# Reading an antibody interface on a DUF1905 protein

The binder covers a surface where a loop meets neighbouring strands, with basic side chains scattered among aromatic and small polar ones. This surface belongs to a DUF1905 domain-containing protein from an Alphaproteobacteria bacterium, and the binder is an antibody Fv. All complexes here are modelled, so every binding outcome is a prediction, not a measurement.

Target sequence: MDTLEYKFEAKVQQSSGRKATYFFVLVPEGESNHITHFSSHLMRGFKSLKVDVAAKKAEGKAGEKAGEKAGKEATWRSSIFPSDGKYLLLLNKEARKTAALDTDDKVQITLTILDL

Starting binder: VH: DVQLQESGPSLVKPSQTLSLTCSVTGDSVSSNSWSWIRKFPGNRLEYMGFVYSDGKTEYNPSLKSRISITRDTSKNQYYLDLNSVTTEDTATYYCANGNLEYWGQGTLVTVSA VL: DIVLTQSPATLSVTPGNSVSLSCRASQSVGQNLHWYQQKSHESPRLLIKYALLLQSGIPSRFSGSGSGTDFTLSINSVETEDFGMYFCQQSWDLPFTFGGGTKLEIK

Computed backbone of the complex, before any changes:
């Protein structure tokens, strides 16, 4: 097919700031370089790429702990944009709730690059 | 630092072509995308269109038959031509980079008989 | 075209108080919503990009929130230099569009 798909594990990060709190992941360096090389022609105007995202909390030993909730897979349409040599993906509140994601959690990400 | 500066006439008659120049310093016109935006009386902003780093353009459909955005990479400038203007084209015209992070100071163009 | 509706049209505030400005999109724009300030006789200034990210050089009293269709710009402890026009803008679909603006004025 003509669409590119990337699967990777990332760590949920939280911005620090007095009034602005947001959650994000960074696309790993290797995947970010590949995206730039093969998809930069899809950037329109604002230097961002539309993506479909599937996110699921990575299982570890924590999946066996008492009280830890297994998250569901969250899916949504979003965009990624360059930030300091990598692409940044914002994690909206609904997606974080569905996937039970919080700061420092590991998350399995599938990105599908859209040609829209 | 990227700096943008609009230049061109402040008064244009109806049915004429409005032609503006944006001079860019601190970045190469050929290495980025560049936009034109206008602000009408009454504080309504309209995104007019942009030119990609490879010279391709995207225009607001409301202007598509009247608008042309071109560039001259040797002068590090890009241009707006808006054909067949009417008094409804009276606005302050801004040039800006593609993600609208840097804006020119704006130039008021009045279309009047 | 995606319509962005800003409310209120005018907001009167005493310096030192906090305010919130609303922007609603006619369809989802994801996170591709940006906020600008424009003071009299000046060019627009980018404040917040992608709904949430504070632009470099912008005071931390500005913050953004929201995704999808409902977005908010918040100003904590308004200062006299903050009075002017505020616009939201979407970069999700072409043509990119702006909201009608909110005028922030001294009470």
């Amino acid at each position: 097919m003509d669409t590119l798909e990337y699967k990777f594990e990332a760590k949920v990060q939280q911005s620090s700031g007095r009034k602005a709190t947001y959650f994000f992941v960074l696309v790993p360096e290797g995947e970010s370089n590949h995206i730039t090389h093969f998809s930069s022609h899809l950037m329109r105007g604002f230097k961002s790429l539309k993506v479909d995202v599937a996110a699921k909390k990575a299982e570890g030993k924590a999946g066996e702990k008492a009280g830890e909730k297994a998250g569901k897979e969250a899916t949504w349409r979003s965009s990624i944009f360059p930030s300091d040599g990598k692409y940044l993906l914002l994690l909206n509140k609904e997606a974080r709730k569905t996937a039970a994601l919080d700061t420092d959690d590991k998350v399995q990400i599938t990105l599908t690059i859209l040609d829209l | 630092d990227v700096q943008l500066q609009e230049s061109g006439p402040s008064l244009v008659k109806p049915s004429q072509t409005l032609s503006l120049t944006c001079s860019v310093t601190g970045d190469s016109v050929s290495s980025n995308s560049w936009s034109w935006i206008r602000k009408f009386p009454g504080n309504r902003l309209e995104y007019m269109g942009f030119v990609y780093s490879d010279g391709k353009t995207e225009y607001n459909p409301s202007l598509k038959s009247r608008i042309s955005i071109t560039r001259d990479t040797s002068k590090n400038q890009y241009y707006l031509d808006l054909n067949s203007v009417t008094t409804e084209d009276t606005a302050t015209y801004y040039c800006a980079n593609g993600n609208l992070e840097y804006w020119g100071q704006g130039t008021l163009v009045t279309v009047s008989a | 075209d995606i319509v962005l509706t800003q409310s209120p049209a005018t907001l009167s505030v005493t310096p030192g108080n906090s305010v919130s400005l609303s922007c609603r999109a006619s369809q989802s724009v994801g996170q591709n919503l940006h906020w600008y300030q424009q003071k009299s006789h000046e060019s627009p200034r980018l404040l917040i990009k992608y709904a949430l990210l504070l632009q470099s050089g912008i005071p931390s009293r500005f913050s953004g929130s929201g995704s999808g269709t409902d977005f908010t710009l918040s100003i904590n402890s308004v200062e006299t230099e903050d009075f002017g026009m505020y616009f939201c803008q979407q970069s999700w679909d072409l043509p990119f569009t702006f909201g009608g603006g909110t005028k922030l004025e001294i009470k």

Binder residues carry H: for the heavy chain or L: for the light chain, numbered sequentially along each chain, not by an antibody scheme. Residues without a prefix are the target's.

At the start, both chains surround F46 in the target's R44–S48 loop. The heavy chain also meets R44, G45 and K47. The light chain reaches the strand residues K50, R77, S78 and S79, and a hydrophobic patch of Y22, F81 and L90. Each trial edits the template, meaning the best design so far.

## Trial 1: L:G30D

The L:G30D variant is built from the starting template, and its predicted binding is about the same. The glycine in CDR-L1 has no steady contact, whereas aspartate rests against S78 and hydrogen-bonds to it. Elsewhere, contacts form with R44 and G45, but H:N32 loses its hydrogen bond to K47 and L:L53 leaves L90. These gains and losses may cancel. The template stays.

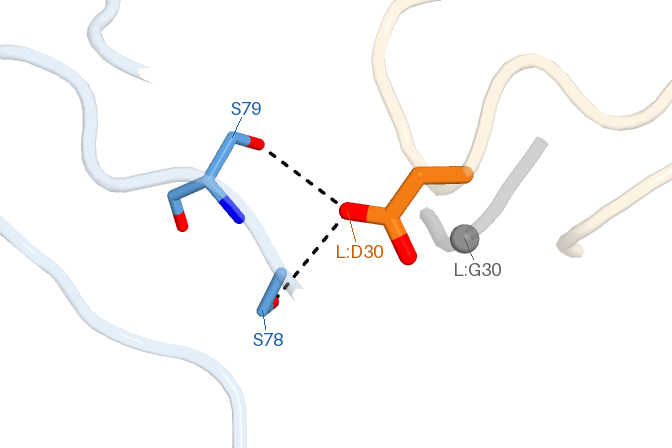
L:G30D beside target S78 and S79, with the old side chain in gray, the new one in orange and target residues in blue. These views use one predicted model apiece and draw its polar contacts as dashes; the discussion ignores those that don't recur across predictions.

## Trial 2: H:N32D/L:G30D/L:L53I/L:L94F

With H:N32D/L:G30D/L:L53I/L:L94F, predicted binding goes up. In CDR-H1, aspartate turns a hydrogen bond with K47 into a salt bridge, and unedited H:E58 now pairs with R44. L:D30 again bonds to S78. L:I53 keeps Y22 and F81 but gives up L90, while position L:94 has no steady contact before or after.

Better charge pairing with the basic loop is a plausible explanation, although no single edit can take the credit. All four enter the template.

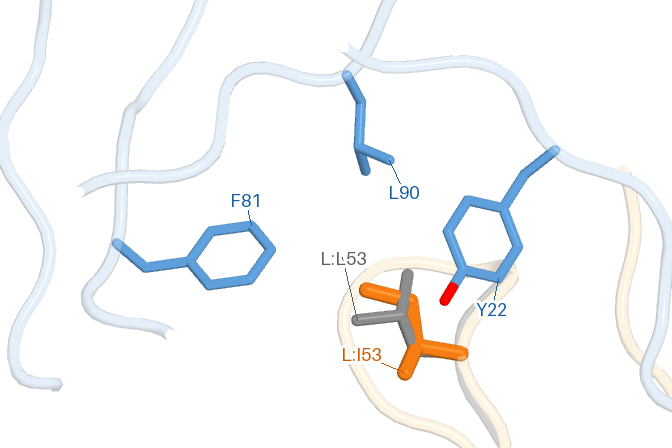
L:L53I with target Y22, F81 and L90.

## Trial 3: L:N32Y/L:Y50R/L:L54I/L:F94L

The predicted consequence of L:N32Y/L:Y50R/L:L54I/L:F94L is greatly weakened binding. The variant cannot be placed reliably on the target, so its contacts are unknown. In the template, L:N32 hydrogen-bonds to S79 and L:Y50 lies against F81, while L:L54 and L:F94 make no steady contact.

Tyrosine may be too bulky beside S79, and arginine puts a positive charge near an already basic surface. Either could contribute, and none of the edits is kept.

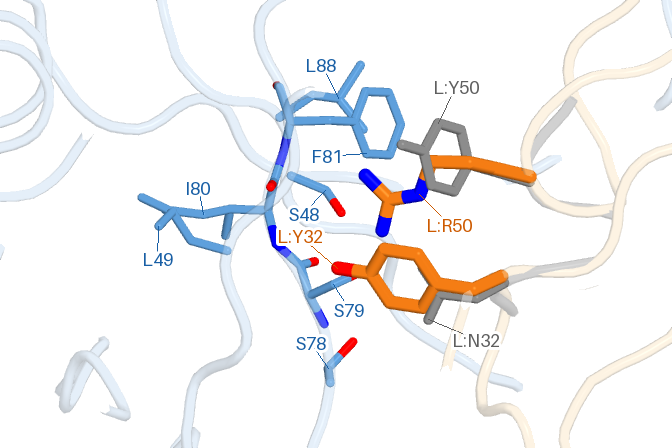
L:Y50R and L:N32Y laid onto the earlier design's pose, near target S48, S78, S79 and F81.

## Trial 4: L:D30L/L:Y50H/L:D93E

Versus the template, L:D30L/L:Y50H/L:D93E is expected to be a much weaker binder. Leucine at L:30 touches R77 and S78, but its side chain cannot supply the aspartate's hydrogen bond. Histidine at L:50 still meets F81, with a smaller, more polar ring. In CDR-L3, the longer glutamate only grazes K50, where L:D93 forms a salt bridge.

Contacts with G45, F46 and S78 also disappear elsewhere, suggesting a loosened fit across the site. The template is unchanged.

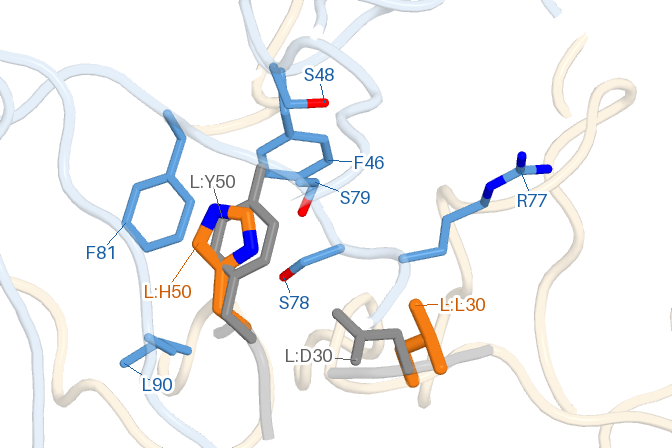
L:D30L and L:Y50H among target residues including R77, S78, S79 and F81.

## Trial 5: L:N32L/L:L52I/L:S91A

Built from the same template, L:N32L/L:L52I/L:S91A is predicted to bind far more weakly. Again, no dependable arrangement of the complex emerges. The original residues contact S79 (L:N32), Y22 (L:L52) and F46 (L:S91).

The isoleucine and alanine edits look modest, whereas leucine at L:32 removes a hydrogen-bonding amide. Replacement of L:N32 is also shared with trial 3, which makes it a suspect without isolating it. The variant is set aside.

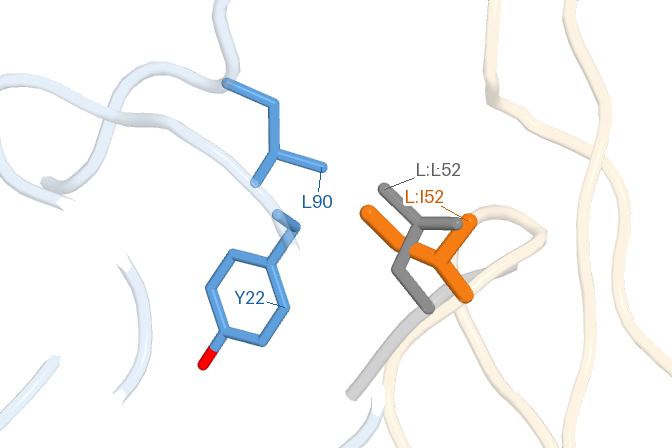
L:L52I beside target Y22 and L90.

## Trial 6: H:N99S/L:V29I/L:Q31S

For H:N99S/L:V29I/L:Q31S, modelled binding goes up. In CDR-H3, serine keeps the asparagine's contact with F46 and its backbone-to-backbone hydrogen bond with G45, but no longer reaches K47. In CDR-L1, shortening L:Q31 to serine leaves only a faint contact with L90. Neither valine nor isoleucine at L:29 steadily touches the target.

The contacts do not explain the gain, though isoleucine might support its loop from within. All three edits carry forward.

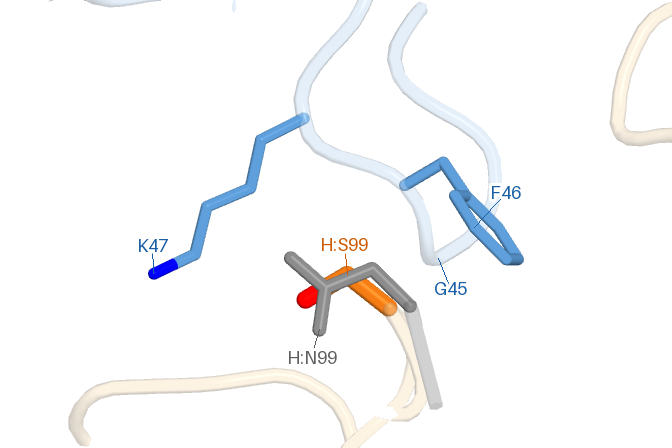
H:N99S with target G45, F46 and K47.

## Trial 7: H:E58R/L:D93E

H:E58R/L:D93E leaves predicted binding essentially preserved. In CDR-H2, arginine replaces the salt bridge to R44 with a close approach of like charges. L:E93 again falls away from K50.

Both changes look unfavourable, and the contacts offer no compensation. Perhaps solvent screens these charges enough that they contribute little. The result also suggests that L:D93E alone does not account for trial 4. The template retains H:E58 and L:D93.

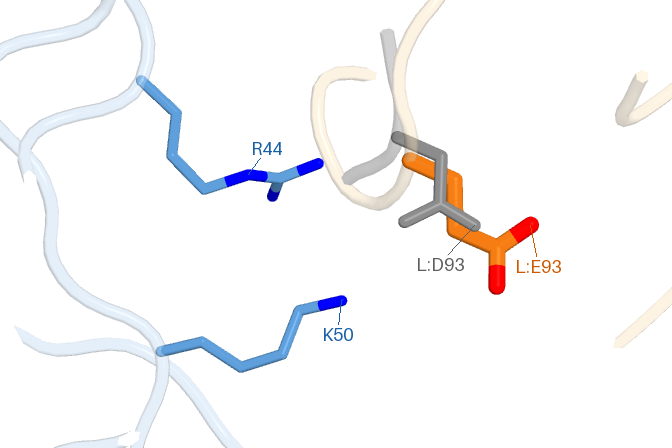
L:D93E shown with target K50 and R44.

## Trial 8: H:D32N/H:E58A/L:F96V

Compared with the template, H:D32N/H:E58A/L:F96V is expected to bind much more weakly. The salt bridges to K47 and R44 both go, as H:N32 only brushes the lysine and H:A58 has no steady contact. In CDR-L3, L:F96 touches R44 and F46, but the smaller valine reaches only F46. H:Y52 gains a contact with M43.

Since trial 7 tolerates losing the R44 bridge, the lost K47 pairing and the reduced aromatic surface are likelier causes, perhaps together. No edit is kept.

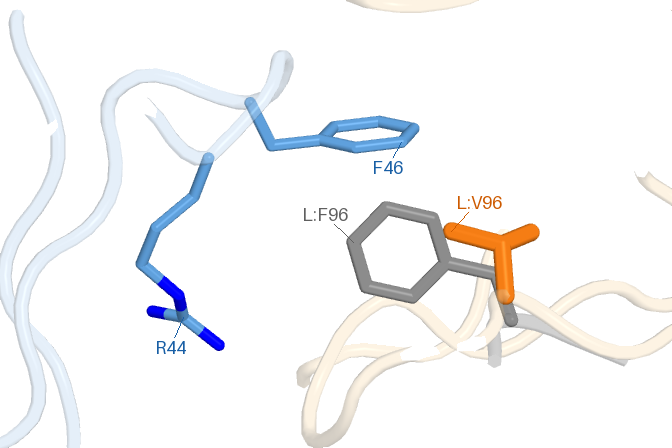
L:F96V next to target R44 and F46.

## Trial 9: H:F50T/H:E58Y/L:N32Y/L:I53W

The H:F50T/H:E58Y/L:N32Y/L:I53W variant comes out far weaker than the template in predicted binding. Its position on the target is too uncertain to read contacts from. The edits remove the H:F50 ring from R44 and G45, replace the acid facing R44, and put large aromatics opposite S79 and the Y22/F81 patch.

Once more, replacing L:N32 coincides with an unresolved complex, suggesting that a small polar residue suits S79. The template stands.

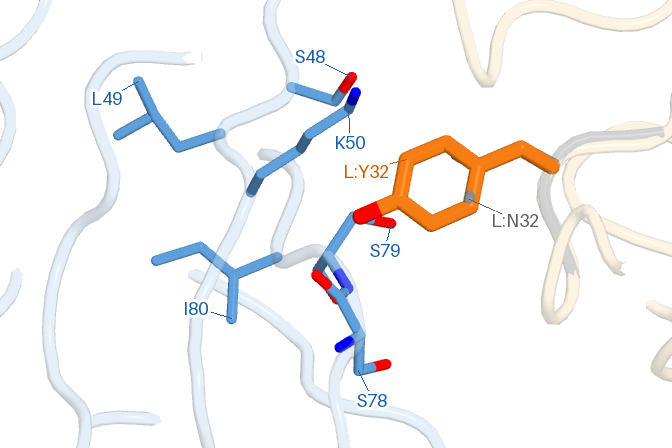
L:N32Y laid onto the earlier design's pose, near target S48, K50, S78 and S79.

## Trial 10: H:Y52S

With H:Y52S alone, predicted binding rises. The CDR-H2 tyrosine lies against R44 and hydrogen-bonds to the M43 backbone, while serine makes no steady contact. H:S33 now settles against G45, although H:S99 loses its backbone bond to G45 and L:Q89 draws back from F46.

This gain belongs to a single edit, yet the contacts barely explain it. Removing the ring may let the target loop sit more comfortably. H:S52 joins the template.

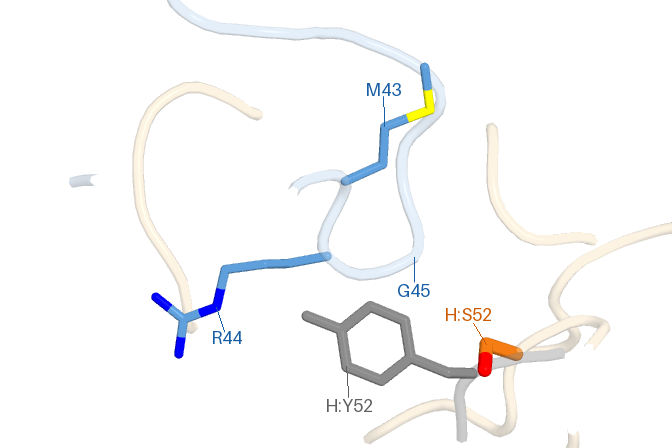
H:Y52S beside target M43, R44 and G45.

## Trial 11: H:G98Q/L:Q89L/L:W92A/L:F94R

The modelled consequence of H:G98Q/L:Q89L/L:W92A/L:F94R is sharply weakened binding. H:Q98 and L:L89 touch the target loop more than their predecessors do. However, alanine at L:92 keeps only the backbone hydrogen bond to K50, losing the tryptophan's broad contact with K50, R77 and S78. L:F94 by now rests against R44, and arginine there brings like charges together.

H:S33 and H:F50 also leave G45, and H:E58 loses its salt bridge. The added contacts apparently cannot offset these losses, and the edits are dropped.

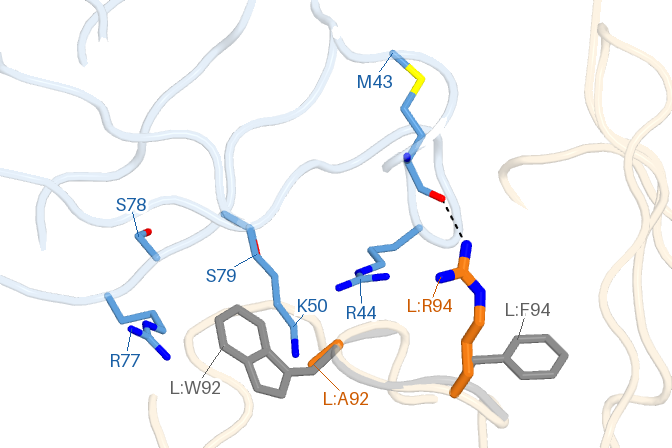
L:W92A and L:F94R with target residues including R44, K50, R77 and S78.

## Trial 12: H:E58K/L:S31D/L:Q55N/L:F96Y

Against the template, H:E58K/L:S31D/L:Q55N/L:F96Y is predicted to be a far weaker binder. H:K58 gives up the R44 bridge and skims M43. L:D31 presses a charge against hydrophobic L90, which serine hardly reaches. Position L:55 remains out of steady contact. L:Y96 keeps F46 and adds a hydrogen bond to the G45 backbone.

Meanwhile, the H:D32–K47 bridge, the L:D30–S78 bond and the H:S33–G45 contact vanish. New heavy-chain contacts with M43 suggest that the loop has shifted. The template is retained.

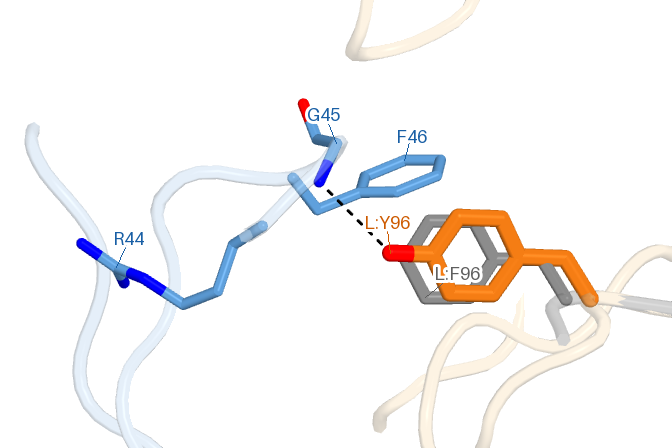
L:F96Y with target R44, G45 and F46.

## Trial 13: H:F50Q/H:G98F/L:H34R/L:I53M

Made from that template, H:F50Q/H:G98F/L:H34R/L:I53M is also much weaker in predicted binding. H:Q50 trades R44 and G45 for M43. H:F98 puts a ring against M43 and F46, where glycine barely meets the loop. L:R34 keeps the histidine's contact with F46 but brings a charge beside it, and L:M53 preserves contact with Y22 and F81.

The bridges to K47 and R44 both break, consistent with extra bulk displacing the loop. Nothing carries forward.

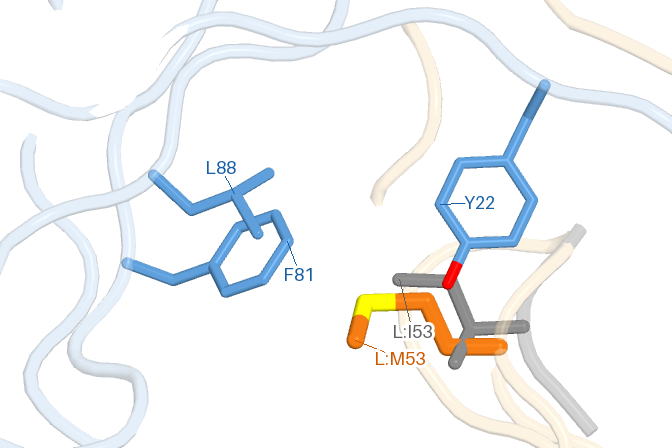
L:I53M near target Y22, F81 and L88.

## Trial 14: H:S99N/L:L52V

After H:S99N/L:L52V, computed binding goes up. Serine at H:99 has only marginal contact with G45 and F46 in this template. The restored asparagine rests against F46 and K47 and hydrogen-bonds to the K47 backbone. In CDR-L2, valine touches both Y22 and L90, where leucine reaches only Y22.

Either edit could help. The opposite swap at H:99 accompanies a gain in trial 6, so its value may depend on its surroundings, or the partner edits may matter more. Both edits enter the template.

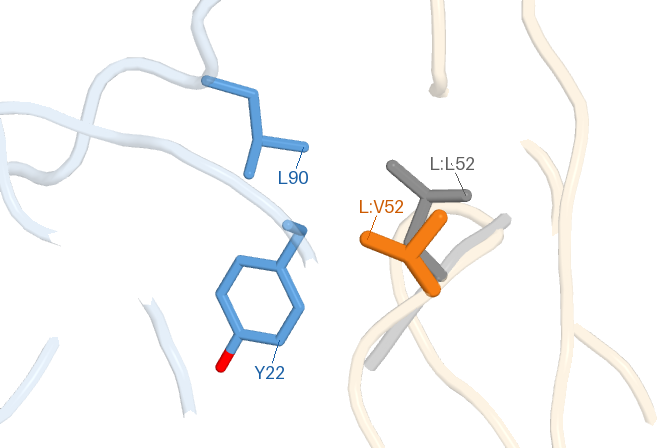
L:L52V with target Y22 and L90.

## Trial 15: H:F50E

The predicted effect of H:F50E is weakened binding. Phenylalanine lies against R44 and G45. Glutamate hydrogen-bonds to the G45 backbone but forms no salt bridge with R44. H:L100 gains contact with F46, while H:S33 leaves G45 and H:N99 loses its hold on K47.

A flat hydrophobic ring seems to support this loop better than an acid does, even with an arginine nearby. H:F50 stays.

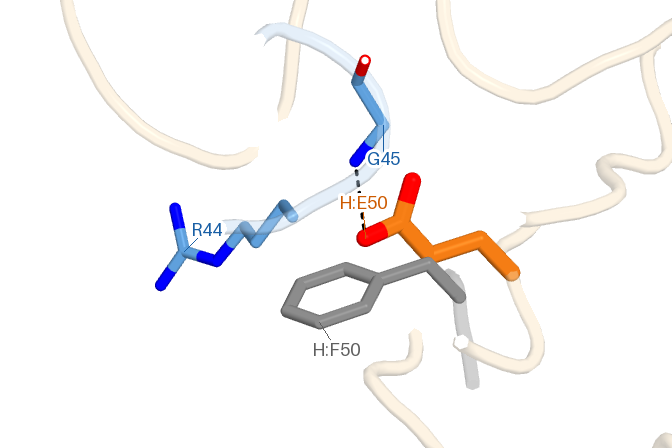
H:F50E beside target R44 and G45.

## Trial 16: L:F94M

Versus the template, L:F94M is predicted to be about as good a binder. Methionine only brushes R44, which the phenylalanine rests against, while H:L100 and L:Q89 gain contact with F46. The trade appears even, suggesting that the ring is dispensable here. The template keeps L:F94.

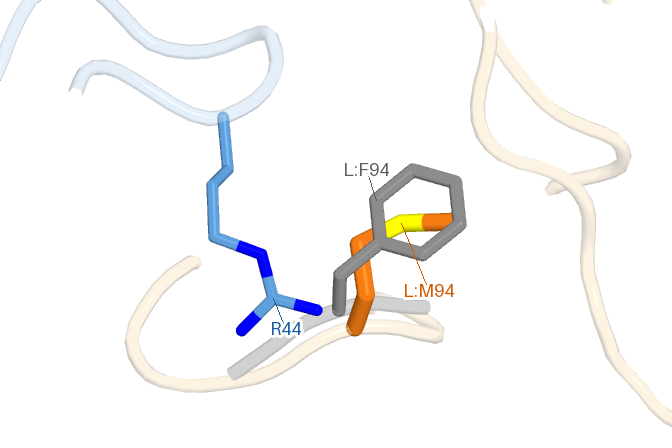
L:F94M next to target R44.

## The best design and what the target favours

The best design comes from trial 14. It carries H:N32D/H:Y52S/L:V29I/L:G30D/L:Q31S/L:L52V/L:L53I/L:L94F and is predicted to bind far better than the start, with a confidently modelled interface.

Final binder: VH: DVQLQESGPSLVKPSQTLSLTCSVTGDSVSSDSWSWIRKFPGNRLEYMGFVSSDGKTEYNPSLKSRISITRDTSKNQYYLDLNSVTTEDTATYYCANGNLEYWGQGTLVTVSA VL: DIVLTQSPATLSVTPGNSVSLSCRASQSIDSNLHWYQQKSHESPRLLIKYAVILQSGIPSRFSGSGSGTDFTLSINSVETEDFGMYFCQQSWDFPFTFGGGTKLEIK

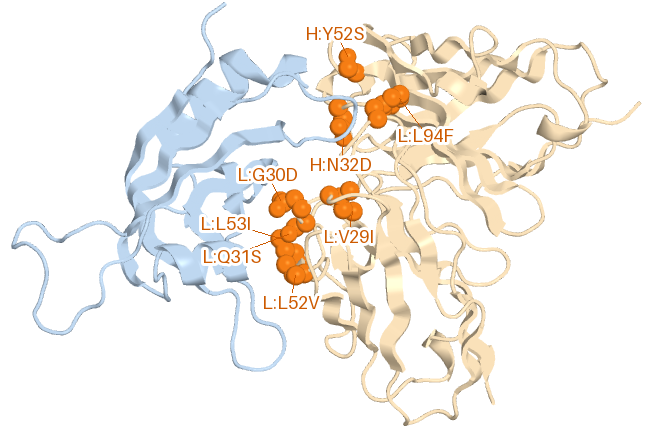
The whole final complex, with the target in pale blue, the binder in pale orange and side chains that differ from the start as orange spheres.

The predictions favour a close fit around the target loop. F46 is enclosed by L:H34, L:S91, L:F96 and H:N99, while K47 pairs with an aspartate at H:32. Single edits give the clearest guidance beside R44 and G45: phenylalanine over glutamate at H:50, and serine over tyrosine at H:52.

On the strands, the favoured designs have a small polar L:N32 for S79 and a broad aromatic L:W92 across K50, R77 and S78. The hydrophobic patch takes an aromatic L:Y50 and compact, branched L:V52 and L:I53. These preferences rest on combined edits and are less certain.

There appears to be more freedom at L:30 (glycine or aspartate), L:94 (phenylalanine or methionine), and H:58 and L:93, whose salt bridges can be lost at little predicted cost. The changes to avoid, judging by the variants predicted to be weaker, are replacing L:N32 with a large or hydrophobic residue, shrinking the rings at H:50, L:92 or L:96, and crowding the loop from H:98.